# Shaping a nanobody against Gar1

The target is Gar1 from Fervidicoccus fontis, a protein of the H/ACA complex that converts uridine to pseudouridine in RNA. The site spans its N-terminal strand, a nearby loop and their surroundings.

Target sequence: MVKVLLKKLGVIEKVATNNLLLVKITDSKNIPNIGNRVLLPDFRGFGKVMDVIGNVNNPYAVIKPFKKEEDLSKYIGQVLLVDERTFTSRKKK

Starting nanobody: QVQLVESGGGLVQAGGSLRLSCAASGRTPNFYADGWFRQAPGKEREFVAVVSLDGGSIDYAHSVKGRFTISRDNAKNTVYLQMNSLKPEDTAVYYCAVQTRINDNYYELYWGQGTQVTVSS

The two are predicted to dock like this:
Amino acid sequence: MVKVLLKKLGVIEKVATNNLLLVKITDSKNIPNIGNRVLLPDFRGFGKVMDVIGNVNNPYAVIKPFKKEEDLSKYIGQVLLVDERTFTSRKKK
Amino acid sequence: QVQLVESGGGLVQAGGSLRLSCAASGRTPNFYADGWFRQAPGKEREFVAVVSLDGGSIDYAHSVKGRFTISRDNAKNTVYLQMNSLKPEDTAVYYCAVQTRINDNYYELYWGQGTQVTVSS
């Protein structure tokens, strides 16, 4: 049996251009690495962190979904998670 | 502690049906979702189906919609995957997955060891 610890990244707040989503980061002290995979709360893979923007008190993650969809607005309000291991070291995959 | 016991895999002819079971034991007070994933040789593990206990949401991978059905028997604490109209491309190791919520910020994802499904033409 394999166990994976997942941490809340934040909530999708806005649809951005070029099939991107902005996630308000819940814990501004734990910024995700660029390239980190993000998941839905039901463990489905959702996309990747492309960038982190905003000021130190209100950071946002820029997320590119794995699947191109015509209407991303349906995801506004959706919680996204990241694998806790991806916050620790670039060498750990 | 959560333990997952998968069963129901095997060899089946194309067009046939198979039902997978995943029994969860142990206490999971903040249980959130059950699901199935699969991994074919040389491919990445892919999502198959999920059922959320919160609100009863169900979703499927596009490749299995209309053929596979996920369901849950709460009395037995068991999740099922009914696989109909099976195709050779459905051949894979199928993994049961359980997501539990620890608190507002942390979730735990548990994986079973998998059960082999082989669909012959």
């Amino acid at each position: 049996m394999v166990k994976v610890l997942l941490k809340k990244l934040g909530v999708i707040e806005k649809v951005a251009t070029n099939n991107l989503l902005l996630v308000k980061i819940t814990d501004s002290k734990n910024i995700p690495n660029i390239g980190n995979r993000v998941l839905l709360p039901d463990f489905r893979g959702f996309g990747k962190v492309m960038d982190v923007i905003g000021n130190v008190n209100n950071p946002y993650a820029v997320i590119k979904p794995f699947k191109k969809e015509e209407d991303l607005s349906k995801y506004i309000g959706q919680v996204l998670l990241v694998d806790e291991r991806t916050f620790t070291s670039r060498k750990k995959k | 502690q959560v333990q997952l016991v998968e069963s129901g895999g095997g060899l089946v002819q194309a067009g046939g049906s198979l039902r997978l079971s995943c029994a969860a034991s142990g206490r999971t007070p903040n249980f959130y979702a059950d699901g199935w994933f699969r991994q074919a040789p040389g491919k990445e593990r892919e999502f198959v189906a999920v059922v959320s206990l919160d609100g009863g949401s169900i979703d499927y991978a596009h490749s299995v919609k209309g053929r596979f059905t996920i369901s849950r028997d709460n009395a037995k604490n068991t999740v099922y995957l009914q696989m109909n109209s099976l195709k050779p491309e459905d051949t894979a190791v199928y993994y049961c997955a359980v997501q539990t919520r620890i608190n507002d910020n942390y979730y735990e994802l548990y994986w079973g060891q998998g059960t082999q499904v082989t669909v012959s033409s």

All structures and outcomes here come from computation, and none from experiment. Numbering runs sequentially along each chain, not by an antibody scheme. Swaps are always in the binder, and each variant is compared with the parent sequence, the best design so far.

At the start, the binder's CDR3 and the adjoining W111 form backbone hydrogen bonds with target V2, V4, L6 and K8. Its CDR1, CDR2 and framework meet the target's P41–R44 loop.

## CDR2 and CDR3

Q: What does D59W+N105K do?

A: The modelled interface deteriorates sharply, and no reliable pose emerges. In the parent, binder D59 forms a salt bridge with target R44, and N105 bonds to the backbone of target K8. Losing an acid and adding a lysine may suit this basic surface poorly, though tryptophan's bulk could also be responsible.

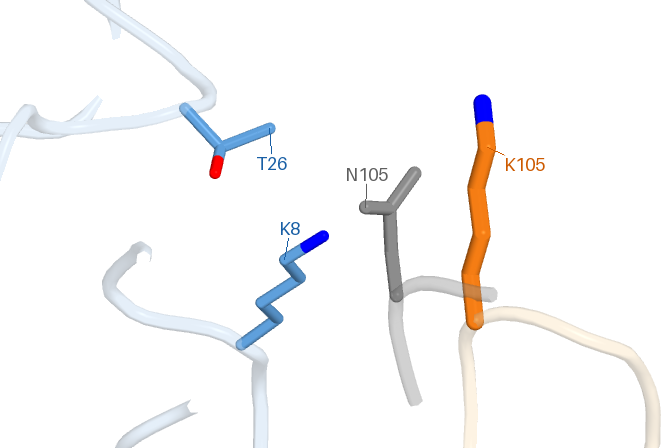
N105K is laid onto the earlier design's pose near target K8 and T26, with the old side chain gray, the new one orange and target residues blue. Each close-up shows one of several predicted models, with close polar atoms joined by dashes; the description keeps to bonds found in a majority of the models.

Q: How does V50P+E108K fare?

A: It is inferior by the score, and its placement is uncertain. Binder V50 had rested against target D42, F43 and R44, while E108 paired with target K3. Proline may distort the CDR2 strand, and the charge reversal may repel K3.

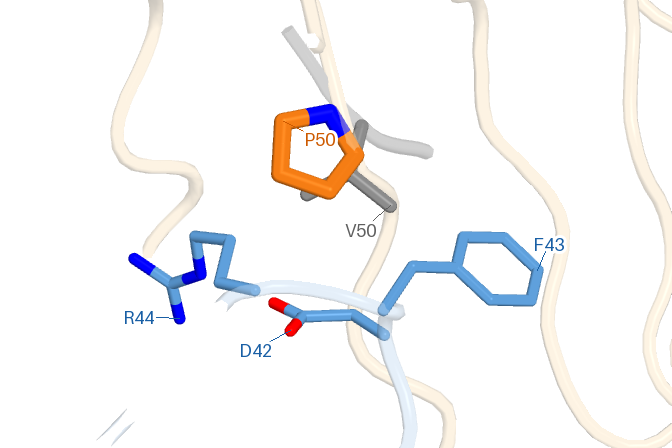
V50P is shown with target D42, F43 and R44.

Q: What follows from D59T+A97G?

A: The modelled interface is about as good as before. Binder T59 still touches target R44 without the salt bridge, and G97 only grazes target F43, which alanine had contacted. Neither lost interaction seems essential here.

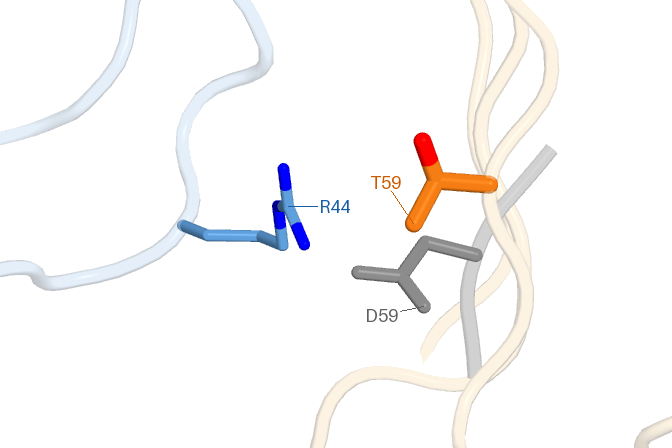
D59T is shown beside target R44.

## The target loop and the edge of CDR3

Q: What happens with A33F+Q99L?

A: The modelled interface improves, and this becomes the parent sequence. In CDR1, binder A33 reached only target D42, whereas F33 covers P41, D42 and F43. In CDR3, L99 gives up glutamine's hydrogen bond to the P41 backbone but stays against F43, which binder V50 no longer touches. More nonpolar cover over the loop probably helps, though the two swaps cannot be separated.

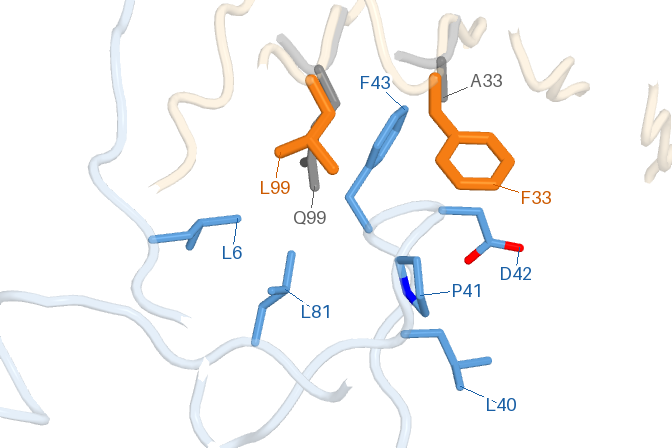
A33F and Q99L are shown with target residues including P41, D42, F43 and L81.

Q: Where does Y107G+Y110K lead?

A: It is far inferior by the score, with no dependable pose. Binder Y107 had bonded to the backbone of target L6 and leaned on L81, and Y110 lay against target M1 and K3. Glycine may loosen the strand pairing, while lysine brings like charge near K3.

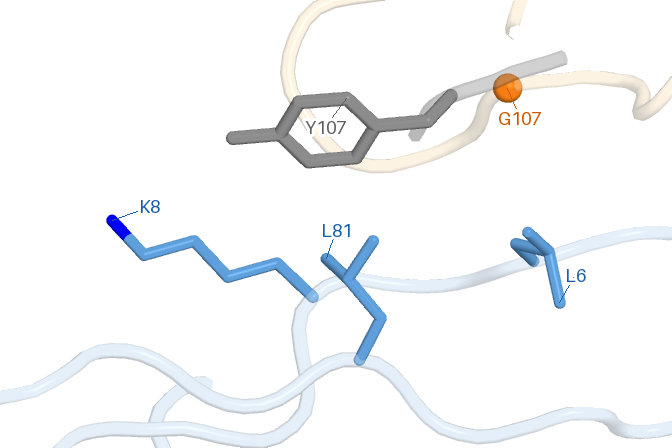
Y107G is shown with target L6, K8 and L81.

Q: What is the effect of N105S+Y110L?

A: The score is essentially unchanged. Binder S105 keeps the bond to target K8, which uses only backbone atoms. L110 retains target K3 but loses M1, and the salt bridge from binder E108 to K3 disappears, all at little apparent cost.

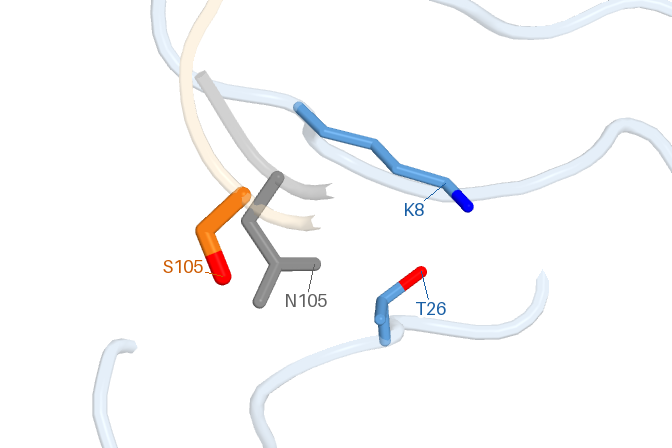
N105S is shown beside target K8 and T26.

Q: How does D104E+N105L compare?

A: This variant is superior by the score and is carried forward. Binder position 104 only brushes target K8 with either acid. L105 preserves the backbone bond to K8 and adds contact with target T26 and D27. That extra reach is a plausible explanation, although leucine is not tested alone.

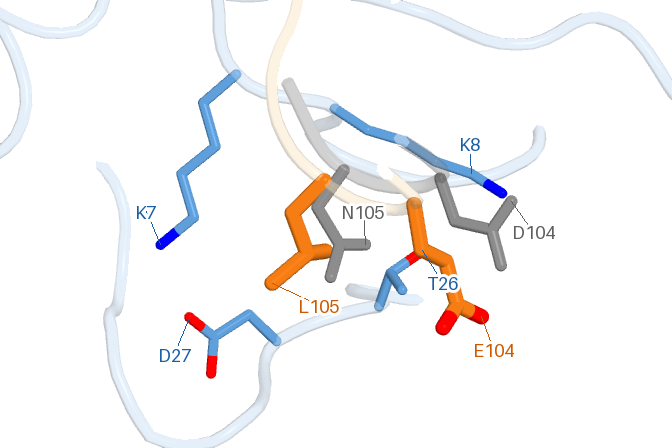
D104E and N105L are shown with target K7, K8, T26 and D27.

## Along the paired strands

Q: What comes of I102T+Y110F?

A: The modelled interface deteriorates. Binder T102 loses isoleucine's faint contact with target L5. F110 touches target M1 and K3, where the parent's tyrosine touches only K3. These small shifts do not explain the decline.

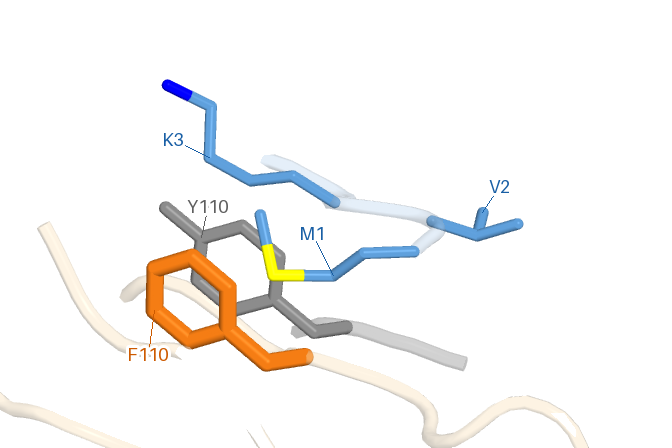
Y110F is shown with target M1, V2 and K3.

Q: What does Y107F+L109Q do?

A: The modelled interface improves, giving a new parent sequence. Both binder positions keep their partners: F107 bonds to the backbone of target L6 and touches L81, while Q109 bonds to the backbone of target V4 and touches L6 and F43. Binder F37 gains target R44, and W111 trades side-chain contact with target V2 for F43. The benefit may come from this resettling of the framework.

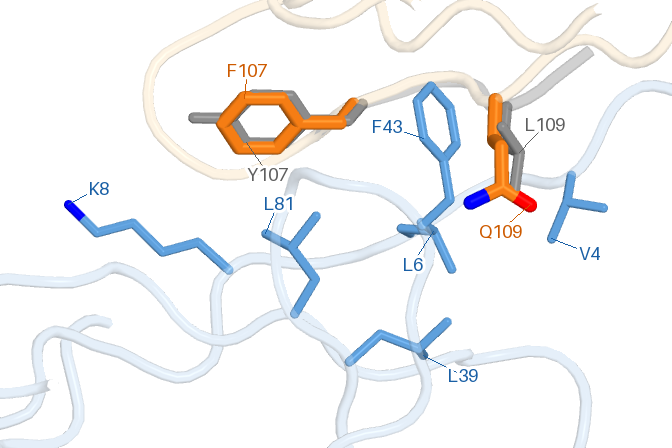
Y107F and L109Q are shown with target residues including V4, L6, F43 and L81.

Q: How does V98Y+Q109W fare?

A: It scores far below the parent, and the model cannot place it reliably. Binder V98 had been at the fringe of target F43, while Q109 sat against target L6 and F43. Two large rings may overcrowd this region.

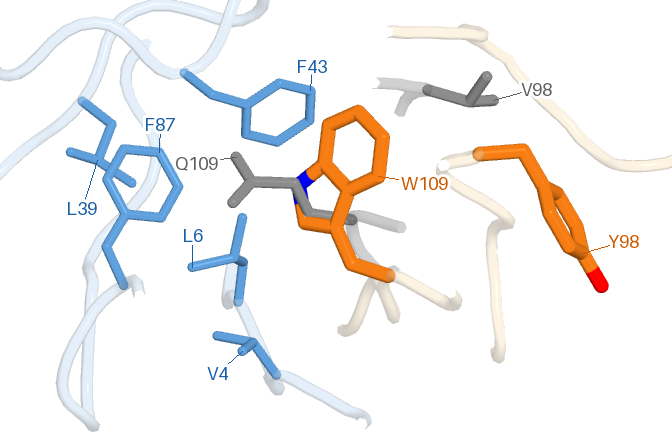
V98Y and Q109W are shown with target V4, L6, L39, F43 and F87.

Q: What happens with D34S+Q109L?

A: The variant is inferior by the score. Binder position 34 remains marginal to target F43, and L109 makes the same contacts as glutamine, but binder W111 loses F43. This hints that Q109 supports the framework's fit, although D34S may contribute to the decline.

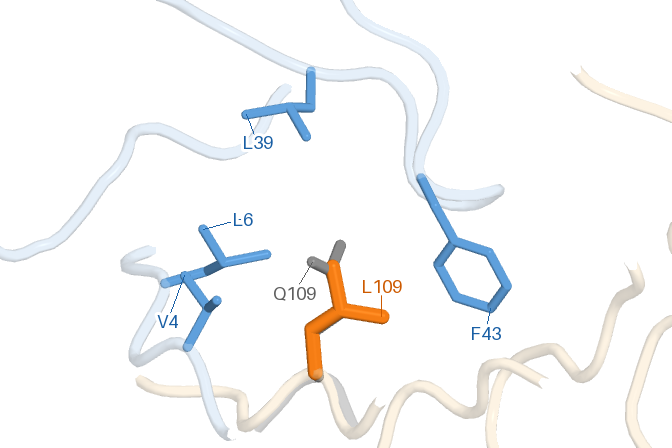
Q109L is shown with target V4, L6, L39 and F43.

## Around the target's F43 loop

Q: What follows from F33I+Y110F?

A: The modelled interface deteriorates greatly. Binder I33 still meets target P41, D42 and F43, and F110 still meets target M1 and K3. Elsewhere, binder Y106 gains target E84 and F37 loses target R44. The contacts hardly account for so large a drop, but a branched side chain may cover the loop less well than a flat ring.

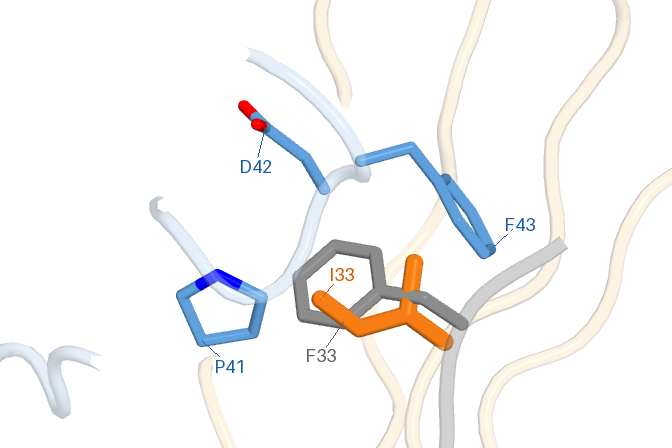
F33I is shown against target P41, D42 and F43.

Q: Where does D34L+V50R lead?

A: It is much inferior by the score. Binder L34 loses aspartate's slight contact with target F43. R50 forms a salt bridge with target D42 but gives up the contact with F43 that valine makes in this parent. The new charge pair does not rescue the variant, perhaps because arginine fits poorly in a spot suited to a compact nonpolar group.

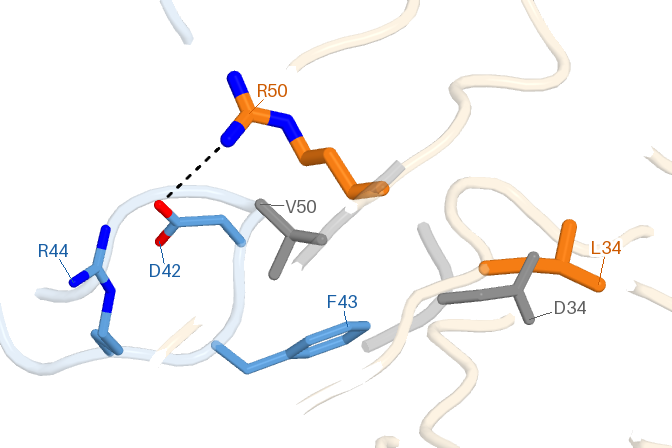
D34L and V50R are shown with target D42, F43 and R44.

## CDR3 and its neighbours

Q: What is the effect of L105N+Q109L?

A: Restoring these two starting residues makes the modelled interface deteriorate steeply. Both backbone bonds survive, but binder N105 loses target T26 and D27. Binder W111 shifts from target F43 back to V2, and D59 replaces F37 against target R44. The drop exceeds that of D34S+Q109L, suggesting that L105 matters.

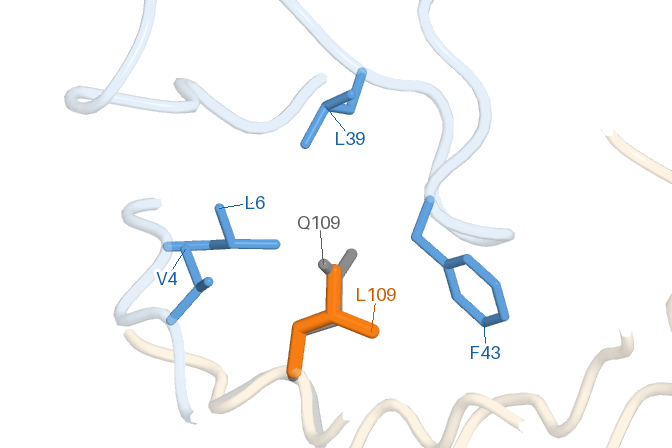
Q109L is shown among target V4, L6, L39 and F43.

Q: How does V98Y+L105Q compare?

A: It is far inferior by the score. Binder Y98 only skims target F43, as valine did. Q105 holds the backbone of target K8 but loses T26 and D27. Binder V50 and W111 also lose F43, and F37 loses target R44. Leucine again appears useful at 105, though the bulky tyrosine may disturb the fit too.

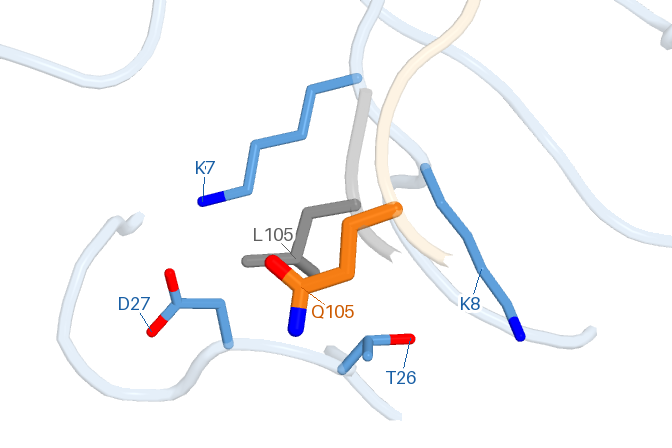
L105Q is shown with target K7, K8, T26 and D27.

Q: What comes of L99G+F107L?

A: The modelled interface deteriorates markedly. In this parent, binder L99 touches target P41, F43 and L81, whereas glycine scarcely reaches F43. L107 keeps the backbone bond to target L6 and touches L6 and L81. Binder F33, V50 and A97 all lose F43, suggesting that L99 helps hold a nonpolar cluster together.

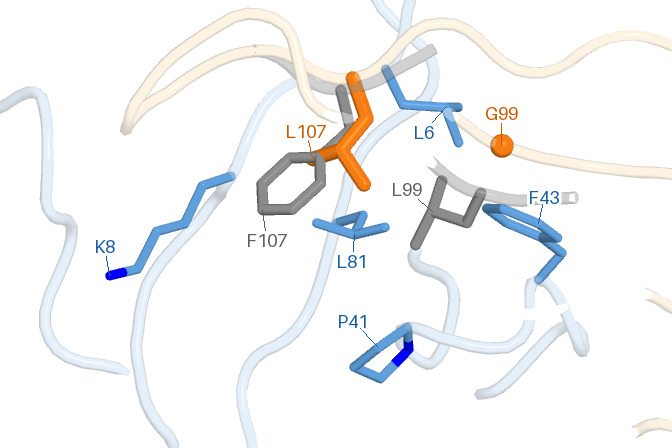
L99G and F107L are shown with target L6, K8, P41, F43 and L81.

Q: What does G35Y+Y110R do?

A: The score falls a long way, and no trustworthy pose is found. Binder G35 lay just within reach of target F43, where a tyrosine may not fit. Arginine replaces the ring that covered target M1 and K3, and may repel that lysine.

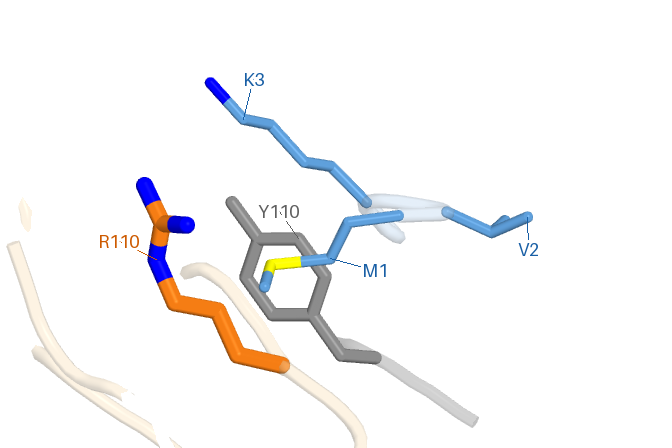
Y110R is shown with target M1, V2 and K3.

## What this target wants

The best design carries A33F+Q99L+D104E+N105L+Y107F+L109Q. It is far superior to the start by the score, and its predicted interface is moderately confident.

Final nanobody: QVQLVESGGGLVQAGGSLRLSCAASGRTPNFYFDGWFRQAPGKEREFVAVVSLDGGSIDYAHSVKGRFTISRDNAKNTVYLQMNSLKPEDTAVYYCAVLTRINELYFEQYWGQGTQVTVSS

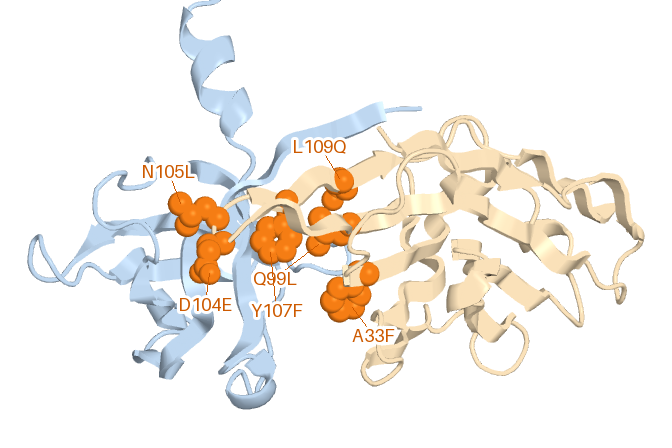
The whole final complex is shown with the target pale blue, the binder pale orange and side chains that differ from the start as orange spheres.

The predictions favor a binder that pairs its backbone with the target's N-terminal strand, through positions 105, 107, 109 and 111, and encloses target F43. Around F43, they favor an aromatic at binder 33, leucine at 99 and compact valine at 50, supported by framework F37 and W111.

Along the strand, the preferred binder residues are leucine at 105 to reach target T26 and D27, phenylalanine at 107 against target L81, and glutamine at 109. Tyrosine remains a sound choice at 110. The acids at binder 59 and 108 complement target R44 and K3, although each salt bridge can be lost with little predicted effect.

The predictions disfavor new positive charges at binder 50, 105, 108 and 110, glycine at 99 or 107, proline at 50, and large rings at 35, 59, 98 or 109. Since every variant combines two swaps, these single-position preferences remain inferences.